The target is the monooxygenase nsrQ from leotiomyceta.

Target sequence: MPAPAEVQAATLEKFIQGWAGWTPDGFLANWSEDCTQKTLPFSSGVPLRTRADTEKLFPVLMSLMSNFTLDIHNVVHDAPQGKAVIYALTKADTPFGPYRNEHAIFLWFNEIGDRVQKIEEMFDAVVMQEFLPKLDKYVADNKMQLGAKFS

Starting nanobody, numbered sequentially along the chain: QVQLQESGGGLVQAGGSLRLSCAASEHTSSIQSVGWFRQAPGKEREFVAAIRVILGTPYYADSVKGRFTISRDNAKRTQYLQMSSLKPEDTAVYYCAALKGYVPKFDASKVDYWGQGTQVTVSS

In silico complex, binder last:
Amino acid sequence: MPAPAEVQAATLEKFIQGWAGWTPDGFLANWSEDCTQKTLPFSSGVPLRTRADTEKLFPVLMSLMSNFTLDIHNVVHDAPQGKAVIYALTKADTPFGPYRNEHAIFLWFNEIGDRVQKIEEMFDAVVMQEFLPKLDKYVADNKMQLGAKFS
Amino acid sequence: QVQLQESGGGLVQAGGSLRLSCAASEHTSSIQSVGWFRQAPGKEREFVAAIRVILGTPYYADSVKGRFTISRDNAKRTQYLQMSSLKPEDTAVYYCAALKGYVPKFDASKVDYWGQGTQVTVSS
Repeated sequence: MPAPAEVQAATLEKFIQGWAGWTPDGFLANWSEDCTQKTLPFSSGVPLRTRADTEKLFPVLMSLMSNFTLDIHNVVHDAPQGKAVIYALTKADTPFGPYRNEHAIFLWFNEIGDRVQKIEEMFDAVVMQEFLPKLDKYVADNKMQLGAKFS
Repeated sequence: QVQLQESGGGLVQAGGSLRLSCAASEHTSSIQSVGWFRQAPGKEREFVAAIRVILGTPYYADSVKGRFTISRDNAKRTQYLQMSSLKPEDTAVYYCAALKGYVPKFDASKVDYWGQGTQVTVSS
């Protein structure tokens, strides 16, 4: 049986707070140990990313994105099914130009409802097609390592 | 461009109640939280309460938890602060606030739009 709706809603608020705080630890604080993230669309072929992969990736990625802002446009919460969808817009500054993105994030709560256990996230595919080569070039030019595959 | 207008301030005896209202002249999707700050004479403007526009999650300063309740009518672009069990130390100018972007913590430096303020005076 799914956790109570109010427990799920509290977890959802904490997840959004962690995202907005824009630190690797804050972002992952509300992930379960076994949480995974899958990038949508499925046709992109992006591999499933584990919590451990994200711990390696996010310190470098987040260090390249300053003045991060997050605007929540809408939330649909299906408490009986233990899941929610967040529609959000993000902005940041990078050394290789402004970053703007748009997200549909499908998330599933764990059995207790106090953590997010599964994430499927649709990005603006056009933005990502333009962003990833610039990121990869900057990382190579500056002899950095991302720690895990972003795409 | 966004203008905030407070109402409902005044003089009240300790233990009494007041309800503040704040209406916005227009909506912008970048406003993610709305709320109140207050400033007593000789003190810095301090956080009182805020509410997330989309999720409706309320936040309160420790000093007002259990006594104050924030709510919002999104259709009217209006937030309300119900103040109960008022104490003389609640005496301050109360400022309506709107914050762009989803900020994880509420401090005055993060506020994008302020109201003109309304005086609340709690007599002993």

All structures and effects on binding described here come from computational prediction, not from measurement.

## Mutant 1: position 107

The swap is D to E at position 107 in the binder's CDR3, where the aspartate has no stable contact with the target. The mutant ranks about level with the starting design, which remains the current lead. The glutamate finds no lasting partner either, which probably explains why its extra length makes little difference.

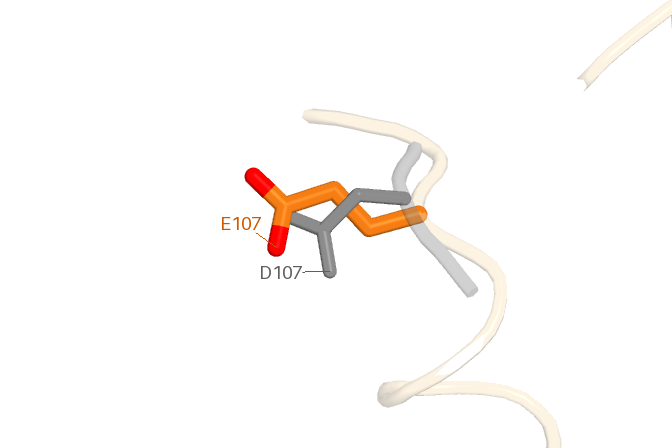
D to E at position 107, with the old side chain gray and the new one orange; target residues, blue in close-ups, are too distant to be drawn here. Throughout, dashed lines are the polar contacts of just the one model drawn; only those that persist from model to model count as bonds in the text.

## Mutant 2: position 104

CDR3 residue P104 rests against A20 and G21 in a target helix. Swapping P to V at position 104 is computed to be favorable, and the mutant becomes the current lead. Valine keeps the contact with A20 but not G21, while binder Y59 and Y102 stop packing against target Q17 and I72, respectively. These losses do not explain the gain, although a branched aliphatic side chain may simply fit better over A20.

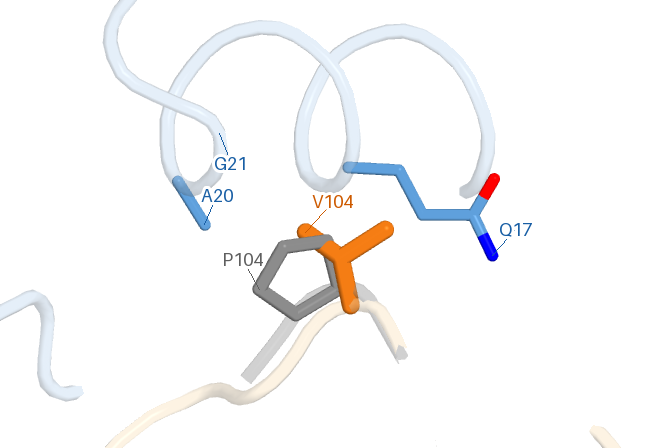
P to V at position 104, beside target Q17, A20 and G21.

## Mutant 3: position 32

In CDR1, Q32 lies against D71 and I72 of a target strand and hydrogen-bonds to the I72 backbone. With Q to N at position 32, the nanobody is predicted to bind better, and the swap is carried forward. Asparagine retains the I72 interactions and forms a hydrogen bond to D71. Elsewhere, binder L55 reaches target L12, and binder Y102 regains target I72. The shorter amide may let the binder settle closer to the strand.

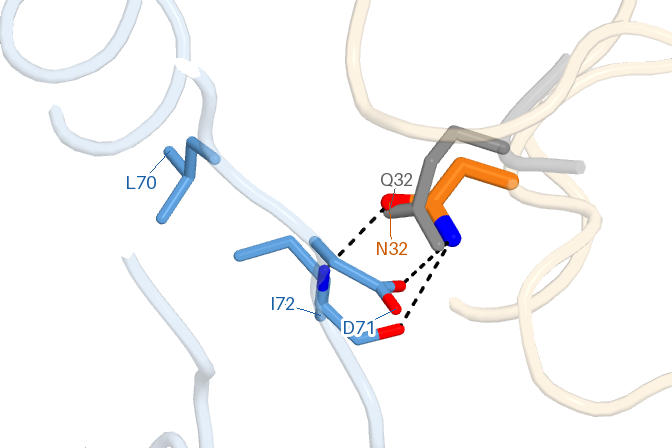
Q to N at position 32, with target L70, D71 and I72.

## Mutant 4: position 104

Swapping V to I at position 104 enlarges the CDR3 side chain that covers target A20. Predicted binding is essentially unchanged, so the current lead keeps valine. Isoleucine touches target Q17 as well as A20, suggesting that there is room for the added carbon but little to gain from it.

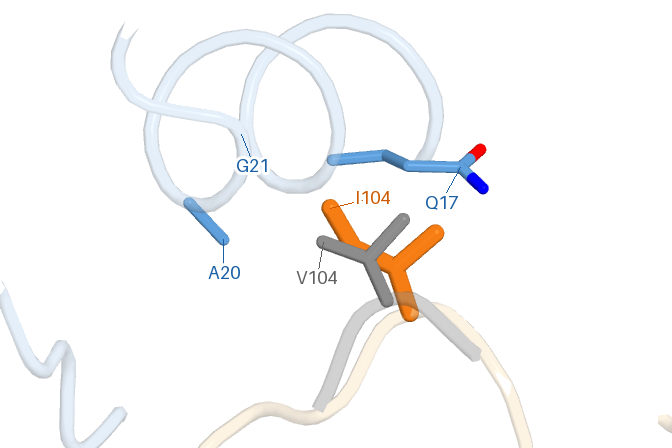
V to I at position 104, near target Q17, A20 and G21.

## Mutant 5: positions 29 and 104

This mutant combines S to D at position 29 with V to P at position 104. In the current lead, S29 of CDR1 only grazes target D71, I72 and H73, and V104 sits on target A20. The pair ranks worse and is dropped. D29 makes no persistent contact, whereas proline meets target A20 and G21 and forms a backbone hydrogen bond to Q17. Binder Y59 also gains packing against target E13. Undoing the earlier valine swap could account for the decline, leaving the aspartate's own effect unknown.

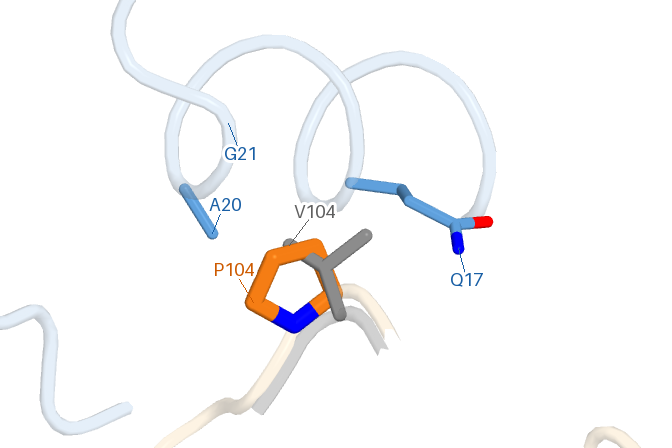
V to P at position 104, with target Q17, A20 and G21.

## Mutant 6: position 102

Y102 in CDR3 spans the target's helix and strand, lying against I16, Q17, A20, L70 and I72. It also hydrogen-bonds to target E13 and pairs backbone to backbone with L70. Swapping Y to S at position 102 is expected to reduce affinity sharply, and tyrosine stays. The mutant cannot be placed reliably on the target. Serine keeps a hydroxyl, but is presumably too short to reach E13 or cover the nonpolar surface under the ring.

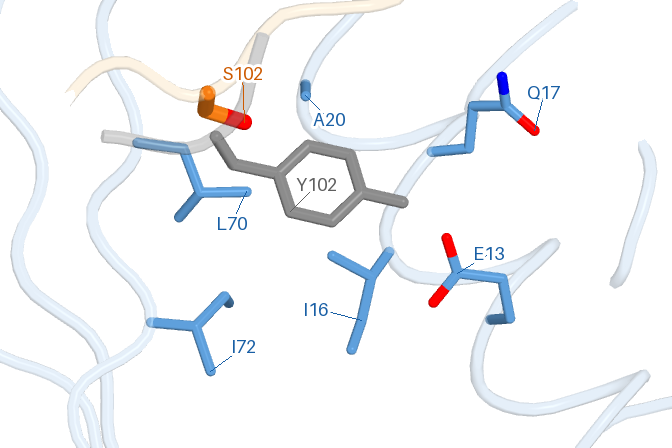
Y to S at position 102, overlaid on the current lead's pose among target E13, I16, Q17, A20, L70 and I72.

## Mutant 7: positions 52 and 57

The swaps are R to M at position 52 and T to E at position 57, both in CDR2. R52 forms a salt bridge with target E13, while T57 touches and hydrogen-bonds to the same glutamate. The combination is computed to be strongly unfavorable and is not kept. No trustworthy model of the complex emerges. Removing a positive charge and adding a negative one near E13 probably turns attraction into repulsion, but the two contributions cannot be separated.

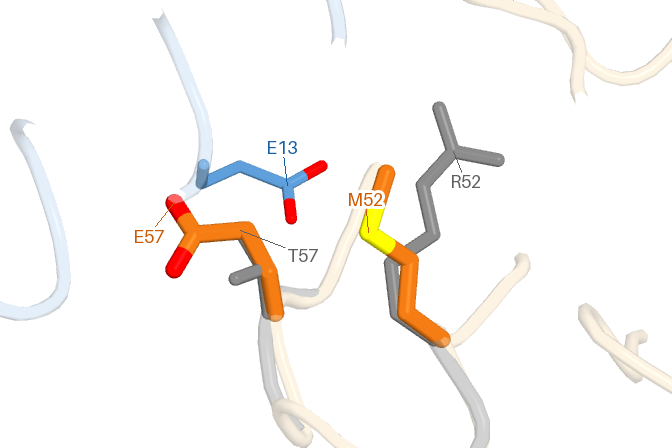
R to M at position 52 and T to E at position 57, superimposed on the current lead's pose beside target E13.

## Mutant 8: position 32

Swapping N to T at position 32 replaces the CDR1 amide that hydrogen-bonds to target D71 and the I72 backbone. This mutant ranks far worse than the current lead and is discarded. Its position on the target is uncertain, so no new contacts can be assigned. Threonine is polar too, but its shorter, branched side chain probably cannot reproduce the amide's bonding geometry.

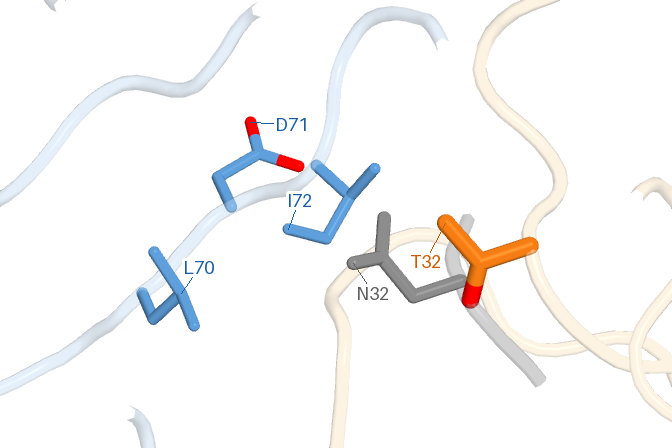
N to T at position 32, alongside target L70, D71 and I72.

## Mutant 9: position 55

CDR2 residue L55 nestles against L12 and E13 of the target helix and V75 of the strand. After a swap of L to Y at position 55, the binder is predicted to bind much worse, and leucine is retained. The prediction gives no dependable binding arrangement. A plausible reason is that the long, rigid ring and its polar tip do not fit a spot suited to leucine.

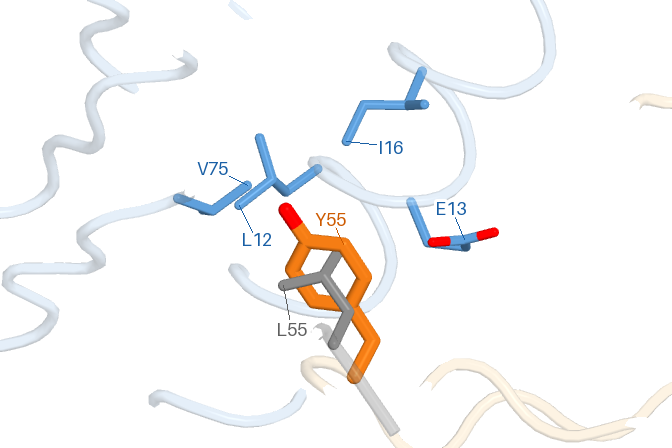
L to Y at position 55, with target L12, E13, I16 and V75.

## Mutant 10: position 104

Here V to Y at position 104 puts an aromatic ring where valine touches target A20. The swap is expected to reduce affinity, leaving the current lead unchanged. Tyrosine lies across target Q17, A20 and G21 and makes a backbone hydrogen bond to Q17, but binder T57 loses its hydrogen bond to target E13. The ring may shift the binder enough to outweigh its broader local contact.

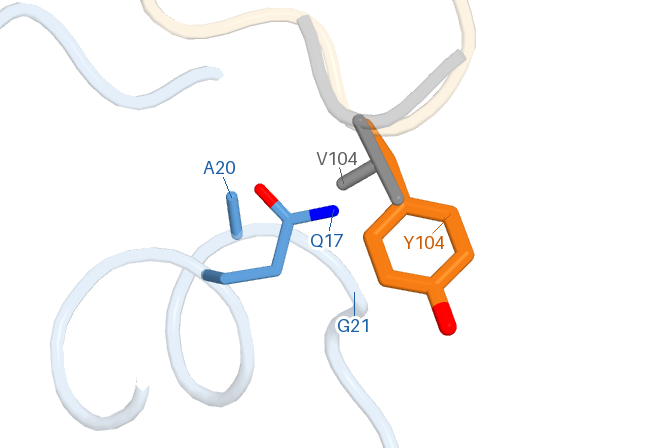
V to Y at position 104, next to target Q17, A20 and G21.

## Mutant 11: positions 30 and 101

This mutant pairs S to N at position 30 in CDR1 with G to L at position 101 in CDR3. The serine only brushes target D71, and the glycine is similarly marginal at target L70 and D71. Together the swaps are expected to enhance affinity, and both enter the current lead. N30 hydrogen-bonds to target D71 and the I72 backbone and leans on H73, while L101 covers target T69 and D71. Both larger side chains appear to engage underused parts of the strand, though neither can be credited alone.

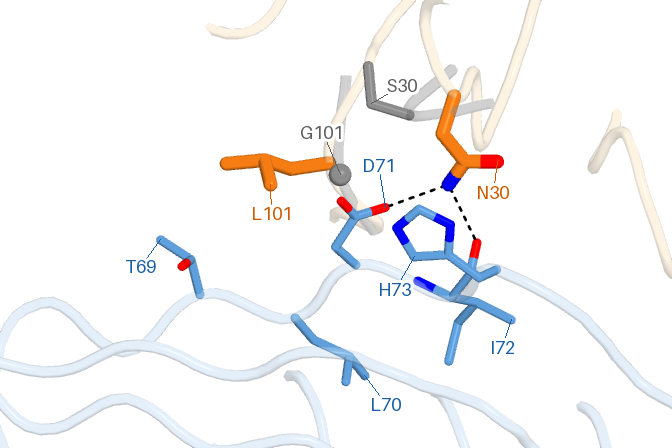
S to N at position 30 and G to L at position 101, along target T69 through H73.

## Mutant 12: positions 30 and 32

Swapping N to S at position 30 and N to Q at position 32 restores the starting CDR1. Each asparagine hydrogen-bonds to target D71 and the I72 backbone. The mutant ranks far worse, and both asparagines stay. S30 has no stable contact, although Q32 still bonds to D71 and I72. Packing is also lost between binder I54 and target N74, binder L101 and target D71, and binder Y102 and target I72. The asparagines together may therefore help seat the other loops on the strand.

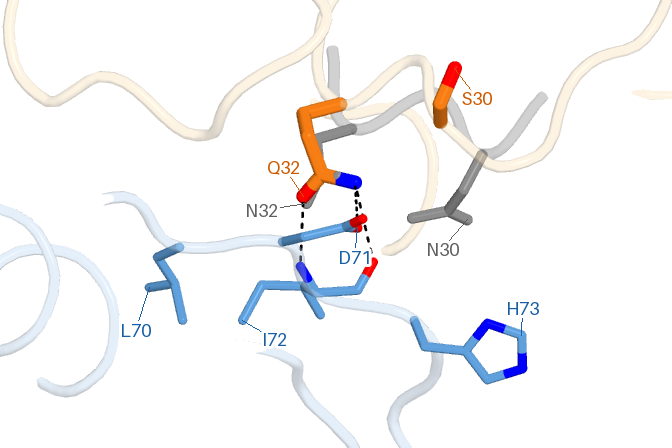
N to S at position 30 and N to Q at position 32, with target L70, D71, I72 and H73.

## Mutant 13: position 52

The swap R to Q at position 52 removes the CDR2 charge that pairs with target E13. It is computed to be unfavorable and is not adopted. Glutamine only skims E13, binder I54 loses target N74, and binder V104 trades target A20 for Q17. A shorter, neutral side chain seems unable to replace the salt bridge, consistent with the earlier mutant carrying methionine here.

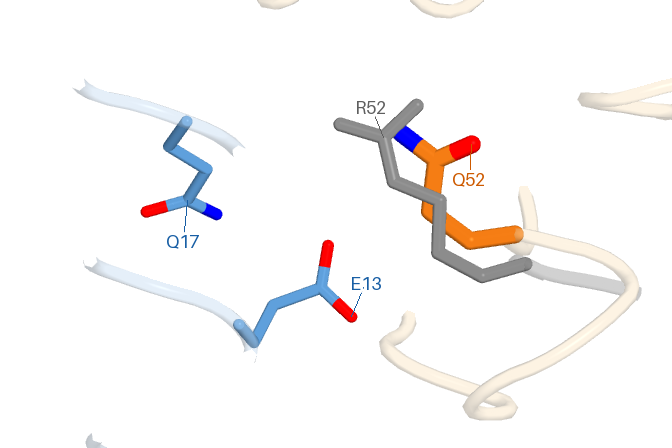
R to Q at position 52, near target E13 and Q17.

## Mutant 14: position 57

In the current lead, T57 of CDR2 rests against target E13, now without a hydrogen bond. With T to P at position 57, the nanobody is predicted to bind worse, so threonine remains. Proline still touches E13, but binder L55 no longer does. Its constrained backbone may reshape the loop and displace this neighbor.

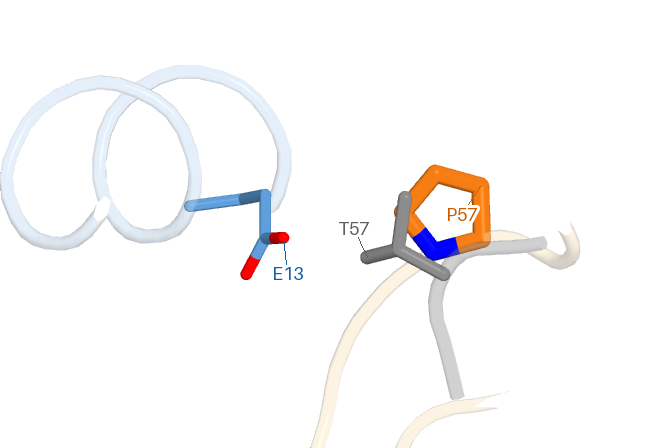
T to P at position 57, beside target E13.

## Mutant 15: position 32

Swapping N to E at position 32 introduces an acid where the CDR1 amide bonds to target D71 and the I72 backbone. A large reduction in affinity is expected, and the current lead stands. The complex cannot be modelled with confidence. Glutamate is longer, cannot donate side-chain hydrogen bonds when charged, and is probably repelled by D71.

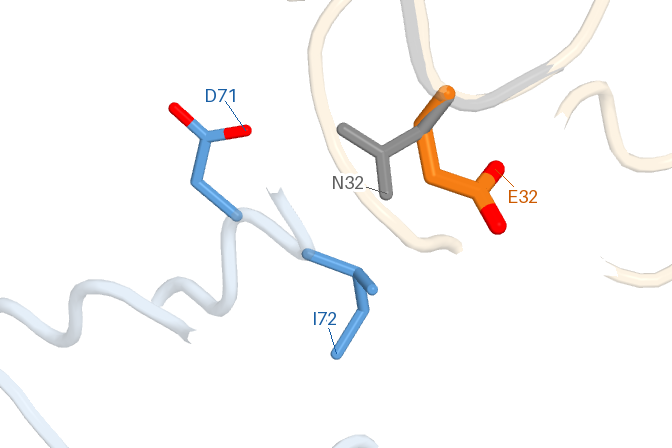
N to E at position 32, laid over the current lead's pose with target D71 and I72.

## Mutant 16: position 102

The swap Y to G at position 102 deletes the CDR3 side chain that bonds to target E13 and covers I16, Q17, A20, L70 and I72. The mutant ranks far worse and is set aside. As with serine, no reliable placement is found. Both residues could in principle keep the backbone bond to L70, which points to the missing tyrosine side chain as the likely cause.

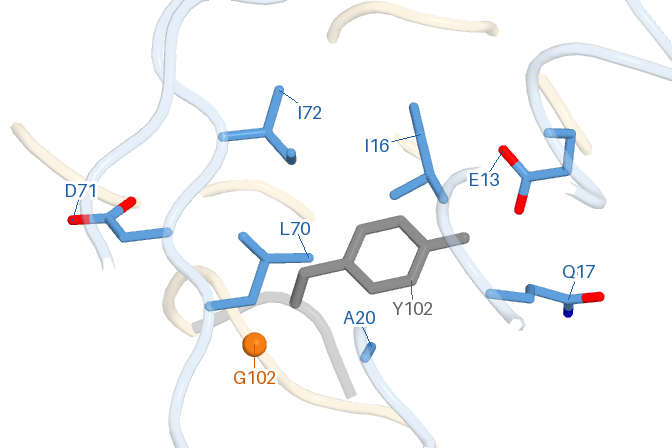
Y to G at position 102, overlaid on the current lead's pose among target E13, I16, Q17, A20, L70, D71 and I72.

## Overall design and target preferences

The best design is mutant 11, which is predicted to bind far better than the starting nanobody and has a confidently modelled interface. It carries S to N at position 30, Q to N at position 32, G to L at position 101 and P to V at position 104.

Final sequence: QVQLQESGGGLVQAGGSLRLSCAASEHTSNINSVGWFRQAPGKEREFVAAIRVILGTPYYADSVKGRFTISRDNAKRTQYLQMSSLKPEDTAVYYCAALKLYVVKFDASKVDYWGQGTQVTVSS

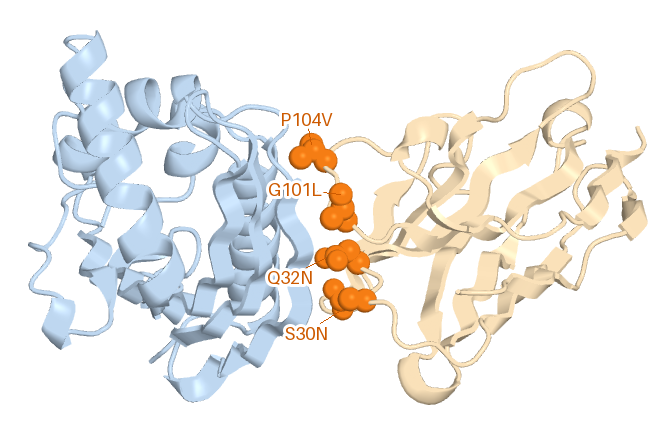
The whole final complex, with the target pale blue, the binder pale orange and side chains that differ from the start as orange spheres.

The predictions favor a binder that holds both the target helix around E13 and the strand from T69 to V75. Tyrosine at binder position 102 bridges the two, and leucine at 55 provides aliphatic packing between them, with I54 on the strand. Facing target D71 and the I72 backbone, short neutral amides are preferred: asparagine at binder position 32, and asparagine at 30 in combination with leucine at 101. On the helix side, the models favor a positive arginine at 52 opposite target E13, threonine over proline at 57, and valine or isoleucine at 104 over target A20.

They disfavor small residues at binder position 102, tyrosine at 55 or 104, proline at 57 or 104, and loss of the charge at 52. At position 32, glutamine is less favored than asparagine, and threonine and glutamate much less so. Acidic side chains aimed at target D71 or E13 also appear best avoided, although the evidence for E13 comes only from a combined swap.